# A nanobody at the helix and strand surface of a DUF6974 protein

Target, a bacterial DUF6974 domain-containing protein: MLINITIQTFISQNELELSVSRWDQVKHEHMPKLHNLGLERYTTSRIWNQKEKHQLAHIFEYKDQNSMEACLPIWGSIEKLWREKITNKTQSFRGVQIDCLDAADTDG

Starting nanobody: QVQLQESGGGLVQAGGSLRLSCAASGRTVSDYVFGWFRQAPGKEREFVATVTRNGGKTVYADFVKGRFTLSRDNAKNMVYLQMNSLKPEDTAVYYCGAVHADYDEDDYELDLYWGQGTQVTVSS

Predicted starting complex, target first:
């Protein structure tokens, strides 16, 4: 499994919350396609412990490298539309999963 | 940077076929993931198909249902979309899109490049 962690930084808290709201409105149009291409899980969180920053963390779990590459044109299309209305910057970190310990697995 | 030029659009009857071509030029074209998108009047641009840079994975939107075939020729920097069994609802402007797959050092954003589009019209 390939893990992508993307930190998205906004100029203000208002822009961050607008981004969250806008995604809520359109995610149903995109997520089925991304899941079919091999996006296994997508998690978003508000980052609260970085002073003077307005940030979201996005965690993408892809089946493999080819699945992540296959999703890139869809994400690129979404990001291009996003930048037209919401000022933001992103930084991405990619890694191959080497372990995954789940609470349910320990009782099995 | 990559530049994209689509061709092969036109008017065709339902049930017919068209082959769209995307000529790519620029640096490191082989490092790009390519996709086809389409946009009907009054609608947002929607995903049709994508092919990874080494050709290891080709993926299609569900509405394609085996009717379209995407391929790439890295020696010629060409991407092709063979469209068979065309339906009136396939009528749209078709865009070739490209994204660099390796964006590790100065990436604050995912750069998507579009061609100018080619019109496909399917009559009943």
């Amino acid at each position: 499994m390939l893990i992508n962690i993307t930190i998205q930084t906004f100029i203000s808290q208002n822009e961050l919350e607008l981004s969250v709201s806008r995604w809520d409105q359109v995610k149903h149009e995109h997520m089925p396609k991304l899941h079919n291409l091999g996006l296994e899980r997508y998690t978003t969180s508000r980052i609260w412990n970085q002073k003077e920053k307005h940030q979201l963390a996005h965690i993408f779990e892809y089946k493999d490298q080819n699945s992540m590459e296959a999703c890139l044109p869809i994400w690129g299309s979404i990001e291009k539309l996003w930048r037209e209305k919401i000022t933001n910057k992103t930084q991405s970190f990619r890694g191959v999963q080497i372990d995954c310990l789940d609470a349910a697995d320990t009782d099995g | 940077q990559v530049q994209l030029q689509e061709s092969g659009g036109g008017l065709v009857q339902a049930g017919g076929s068209l082959r769209l071509s995307c000529a790519a030029s620029g640096r490191t074209v082989s490092d790009y993931v390519f996709g086809w998108f389409r946009q009907a009047p009054g609608k947002e641009r929607e995903f049709v198909a994508t092919v990874t840079r080494n050709g290891g994975k080709t993926v299609y939107a569900d509405f394609v249902k085996g009717r379209f075939t995407l391929s790439r020729d890295n020696a010629k920097n060409m991407v092709y979309l063979q469209m068979n069994s065309l339906k009136p609802e396939d009528t749209a402007v078709y865009y070739c899109g490209a994204v660099h797959a390796d964006y590790d050092e100065d990436d604050y954003e995912l750069d998507l490049y579009w061609g100018q589009g080619t019109q496909v019209t399917v009559s009943s």

The site centres on the target's helical stretch from Q65 to R83, together with L37 and a strand from K89 to R94. The nanobody meets the helical surface with its framework and CDR loops, and CDR3 also reaches the strand. All structures and outcomes here come from computation rather than experiment.

Numbering is sequential along each chain and follows no antibody scheme. Target residues are labelled as such, and all others are the binder's. The starting nanobody is the first lead.

## 1. R to Y at position 53, D to A at position 107

In this variant, the predicted hold on the target is far weaker than the current lead's. R53 in CDR2 forms a salt bridge with target E69, whereas D107 in CDR3 only grazes target T90. The variant yields no reliable binding geometry, so its contacts cannot be assigned.

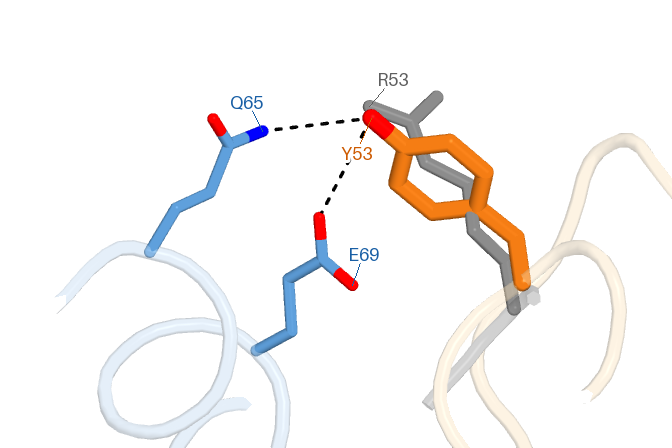
R to Y at position 53 near target Q65 and E69, with the old side chain gray, the new one orange and target residues blue. Here and below, any dashes link polar atoms that lie close in one sampled model; the description keeps to bonds found in a majority of the models.

## 2. R to F at position 53

With F53 in place, the binder is predicted to fall far short of the current lead. Again, no dependable complex emerges. Phenylalanine cannot pair with the charge of target E69, which suggests that the salt bridge helps anchor the binder.

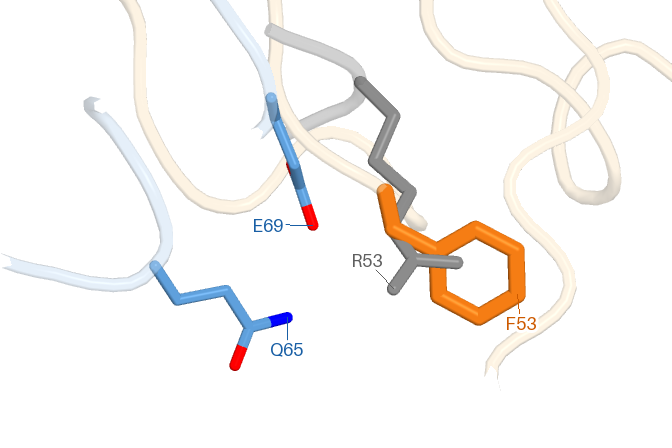
R to F at position 53 beside target Q65 and E69.

## 3. R to L at position 53, D to S at position 107, Y to F at position 108

For this variant, the modelled interface binds worse. L53 touches target E69 and hydrogen-bonds to it through the backbone, but the salt bridge is gone. S107 stays peripheral, while F108 keeps only part of the tyrosine's contact with target T90. Either loss could contribute.

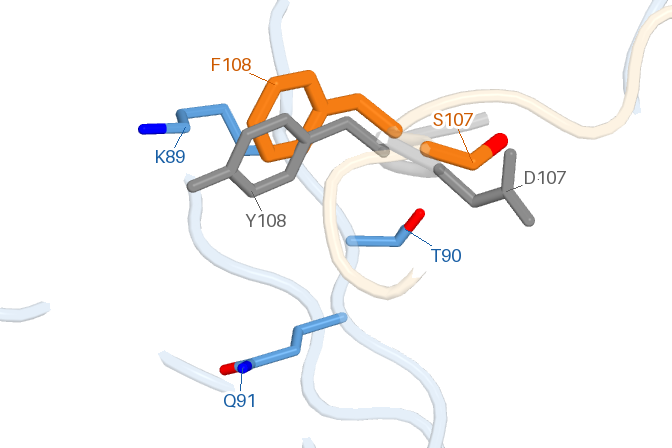
Y to F at position 108 and D to S at position 107, with target K89, T90 and Q91.

## 4. K to Y at position 57

Should this change be made, recognition is expected to improve. K57 in CDR2 hydrogen-bonds to target S67 and the backbone of target L37. Y57 gives up those bonds but lies against target A70 as well as N66, so a broad ring may suit this surface better. This design becomes the current lead.

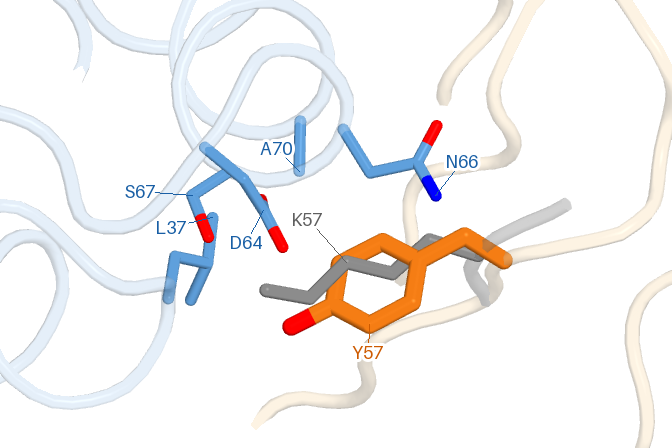
K to Y at position 57 among target L37, N66, S67 and A70.

## 5. T to L at position 50

The variant's computed affinity is lower than the current lead's. Both side chains touch target A70, but despite gains elsewhere, framework F47 loses target L37 and I74, and W114 loses target K80. The larger leucine may push the framework away.

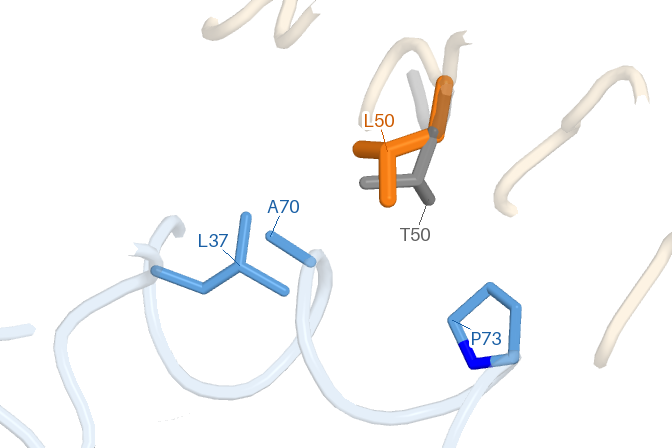
T to L at position 50, with target L37, A70 and P73.

## 6. R to Y at position 53

If the binder takes on this change alone, its predicted engagement is severely impaired. Arginine supplies close contact and a salt bridge to target E69, whereas the tyrosine variant cannot be placed reliably. A ring with a hydroxyl appears to be no substitute for the charge.

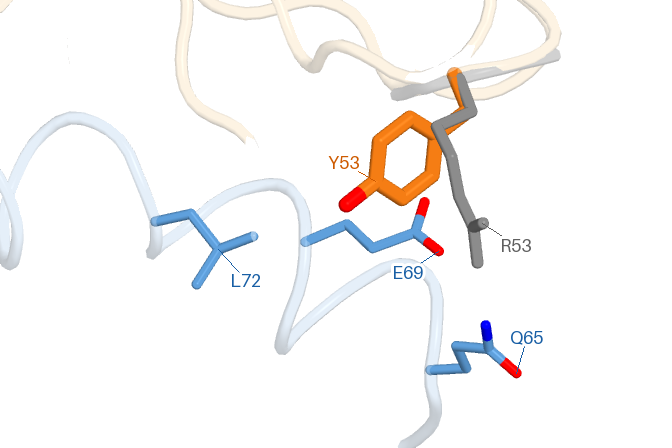
R to Y at position 53 near target Q65, E69 and L72.

## 7. T to G at position 28, T to V at position 52

In this variant, the predicted hold is stronger. Position 28 in CDR1 makes no lasting contact in either form. V52 keeps target N66 and E69 and adds target A70. Replacing a hydroxyl with a methyl plausibly suits that alanine, although the changes are not separated. Both are carried forward.

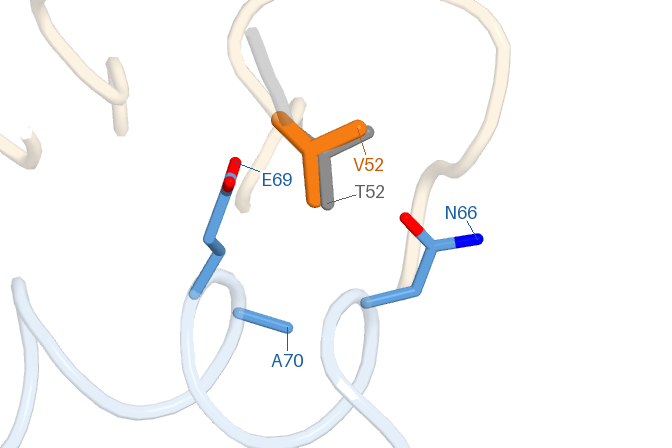
T to V at position 52 beside target N66, E69 and A70.

## 8. V to F at position 99, L to Q at position 112

With these changes in place, the binder roughly matches the current lead in the predictions. F99 extends valine's contact with target L72 to P73 and G76. Q112 trades target S77 and K80 for hydrogen bonds to target G76 and E79, while T50 and L110 lose contacts. Gains and losses may cancel, and neither change is kept.

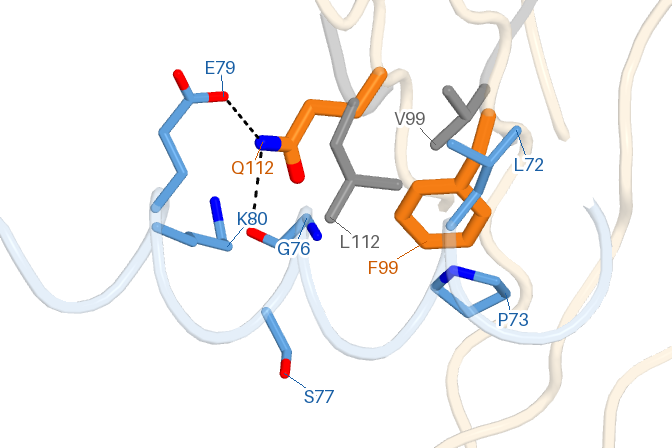
L to Q at position 112 and V to F at position 99, with target L72, P73, G76 and E79.

## 9. Y to F at position 103

For this variant, the modelled interface binds about as well. Y103 rests on target R94, while F103 also reaches target M68, E69 and L72. Meanwhile W114 loses target K80. The wider contact brings no evident benefit, and tyrosine stays.

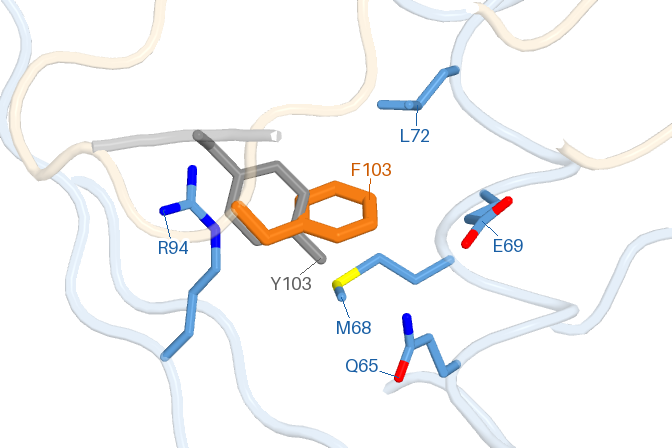
Y to F at position 103 among target M68, E69, L72 and R94.

## 10. R to S at position 53, Y to N at position 57, Y to E at position 103

Should these changes be made, recognition is expected to deteriorate sharply. They remove the charge partner of target E69 and the rings that meet target N66, A70 and R94. Without a trustworthy complex, the damage cannot be apportioned.

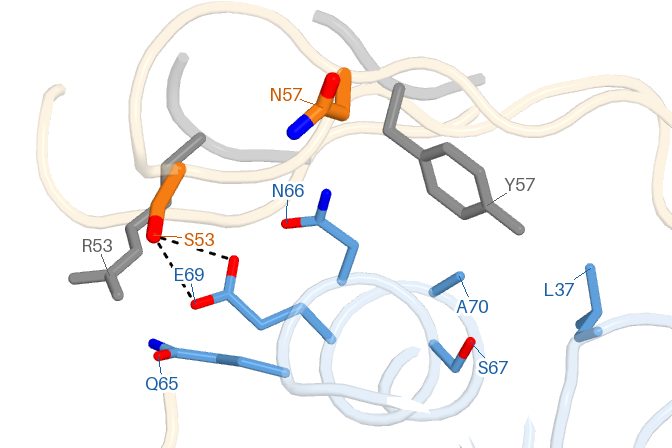
Y to N at position 57 and R to S at position 53, with target N66, E69 and A70.

## 11. D to V at position 107, L to W at position 110

Computed affinity seems about the same as the current lead's. Position 107 stays free of steady contact. L110 touches target L72, W75 and G76, whereas W110 meets target F60, W75 and E79. D111 gains a salt bridge to target R83, but V52 and Y57 lose target A70. The lead stands.

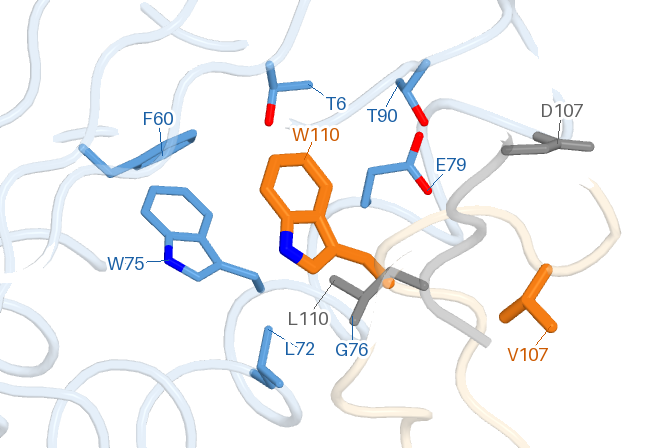
L to W at position 110 and D to V at position 107, with target F60, W75, E79 and T90.

## 12. E to D at position 109, L to I at position 112

If the binder takes on this pair, its predicted engagement is enhanced. E109 only brushes target N88, and D109 has no steady partner. I112 keeps leucine's contacts and also settles against target P73 and K80, while D111 gains a salt bridge to that lysine. Isoleucine's branching may fit the helix better, though its effect is not isolated. Both changes enter the lead.

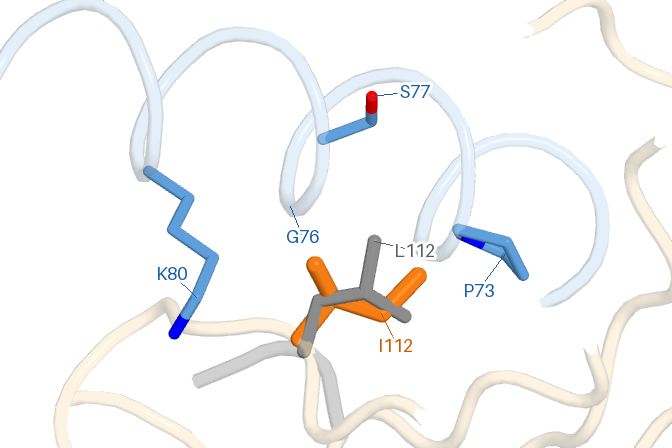
L to I at position 112 along target P73, G76, S77 and K80.

## 13. R to Q at position 53, A to T at position 101

In this variant, the predicted hold is weaker. Q53 retains a backbone hydrogen bond to target E69 but cannot form the salt bridge. T101 gains a backbone hydrogen bond to target R94 as Y103 loses its own, so little seems to offset the missing charge.

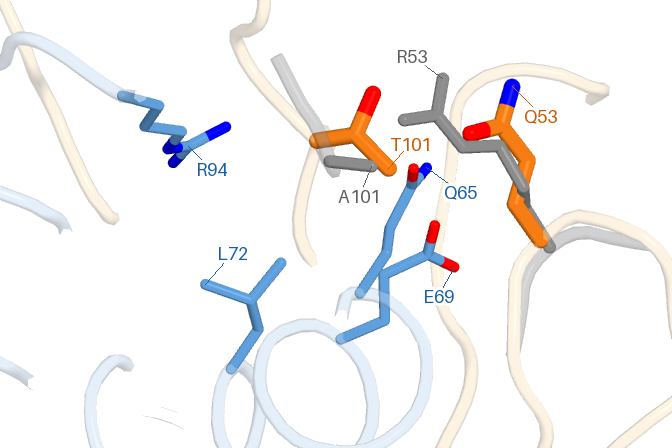
A to T at position 101 and R to Q at position 53, with target E69, L72 and R94.

## 14. D to P at position 106

With P106 in place, the binder is predicted to roughly equal the current lead. Aspartate has no steady contact, and proline merely skims target T90 and Q91. D109 gains hydrogen bonds to target T90 while Y103 releases target L72 and R94, apparently an even exchange. The lead is unchanged.

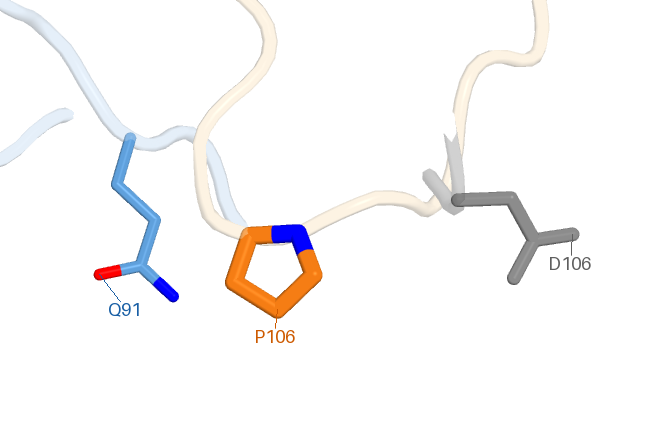
D to P at position 106 near target Q91, with the old binder laid onto the new pose.

## 15. G to N at position 35, Y to H at position 57, D to N at position 104

For this variant, the modelled interface binds worse. N35 makes fuller contact with target P73, but H57 loses target A70. D104 hydrogen-bonds to target T90 and S92, whereas N104 hardly reaches the strand. These losses may outweigh the gains.

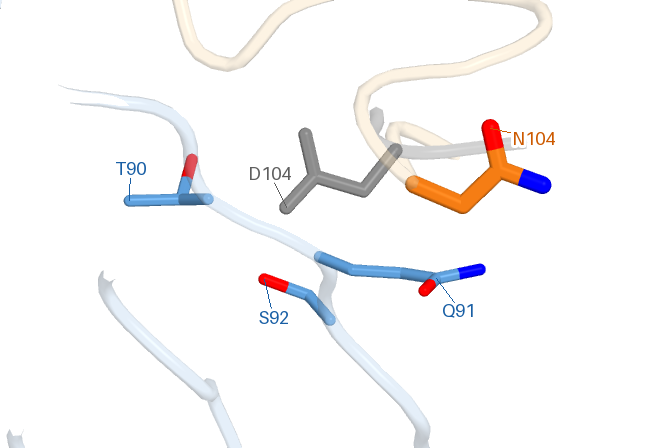
D to N at position 104 beside target T90, Q91 and S92.

## 16. R to Q at position 53, A to V at position 101

Should this pair be introduced, recognition is expected to deteriorate greatly. Q53 again lacks the salt bridge, and V101, like alanine, only grazes target E69 and L72. Only position 101 distinguishes this from design 13, and the contacts do not clearly explain the steeper fall.

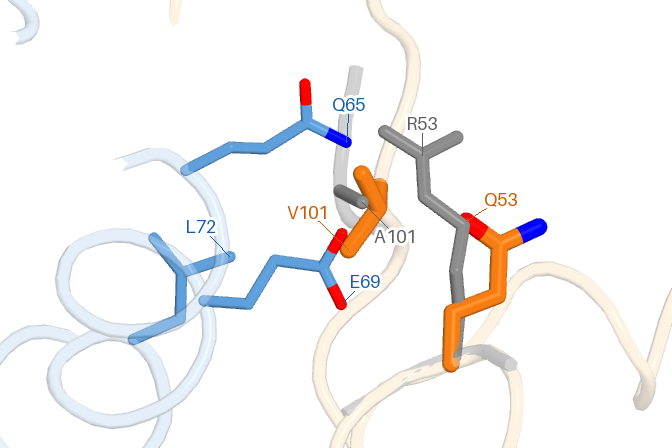
R to Q at position 53 and A to V at position 101, with target Q65, E69 and L72.

## 17. V to T at position 52, D to E at position 104

Computed affinity is far lower than the current lead's. T52 keeps target E69 but loses target N66. E104 forfeits aspartate's hydrogen bonds to target T90 and S92 despite having the same charge. Length may matter there, although the reversion at 52 could share the blame.

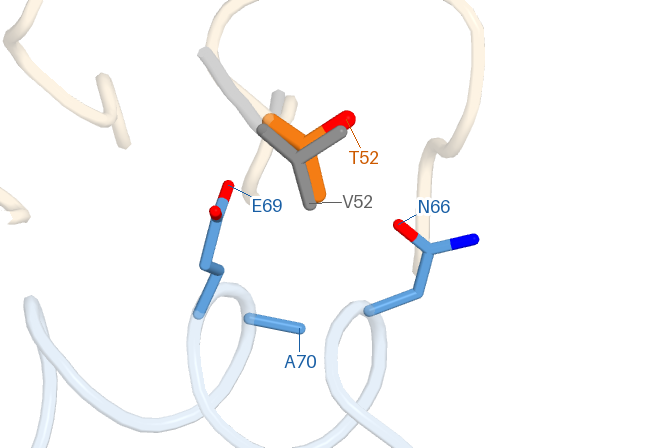
V to T at position 52 near target N66, E69 and A70.

## 18. T to S at position 50, A to L at position 101, D to P at position 106

If the binder takes on these changes, its predicted engagement is enhanced. S50 keeps threonine's hydrogen bond to the backbone of target A70. L101 turns glancing contact with target E69 and L72 into close packing, and P106 meets target F93. D107 now pairs with the backbone of target S92 and forms a salt bridge with target R94. Proline alone is neutral in design 14, so the gain appears to need at least one companion change. All are kept.

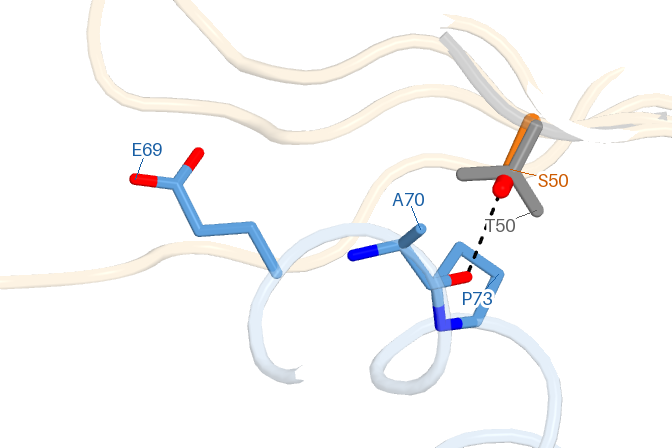
T to S at position 50, with target E69, A70 and P73.

## What the target wants from a binder

Design 18 is the best overall and is predicted to bind far better than the start. It carries G28, S50, V52, Y57, L101, P106, D109 and I112.

Final sequence: QVQLQESGGGLVQAGGSLRLSCAASGRGVSDYVFGWFRQAPGKEREFVASVVRNGGYTVYADFVKGRFTLSRDNAKNMVYLQMNSLKPEDTAVYYCGAVHLDYDEPDYDLDIYWGQGTQVTVSS

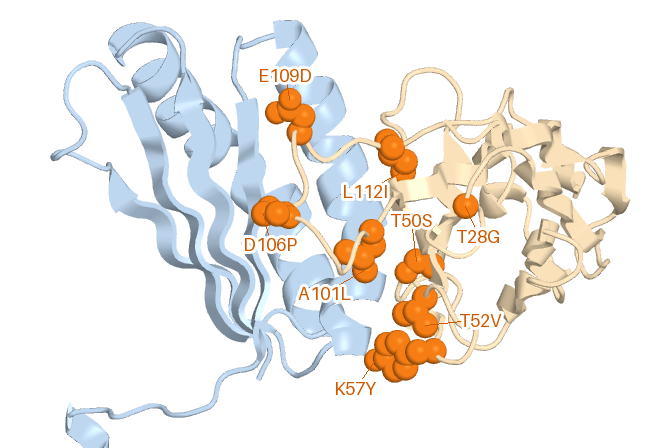
The final complex, with the target pale blue, the binder pale orange and side chains that differ from the start as orange spheres.

The predictions favor arginine at 53, opposite target E69, as every design replacing it fares worse. Around target N66 and A70, they favor tyrosine at 57, valine at 52 and a small hydroxyl side chain at 50. Along the helix, the preferred design places aliphatic residues at 101, 110 and 112, with D111 facing target K80 and R83. At the strand it uses P106, D107 and D109. Among the adopted changes, only Y57 shows a benefit on its own, and the rest are supported in combination.

The predictions argue against an uncharged residue at 53, leucine at 50 and, less certainly, replacing D104. Larger aromatic residues at 99 and 110 bring no net advantage in the combinations tried.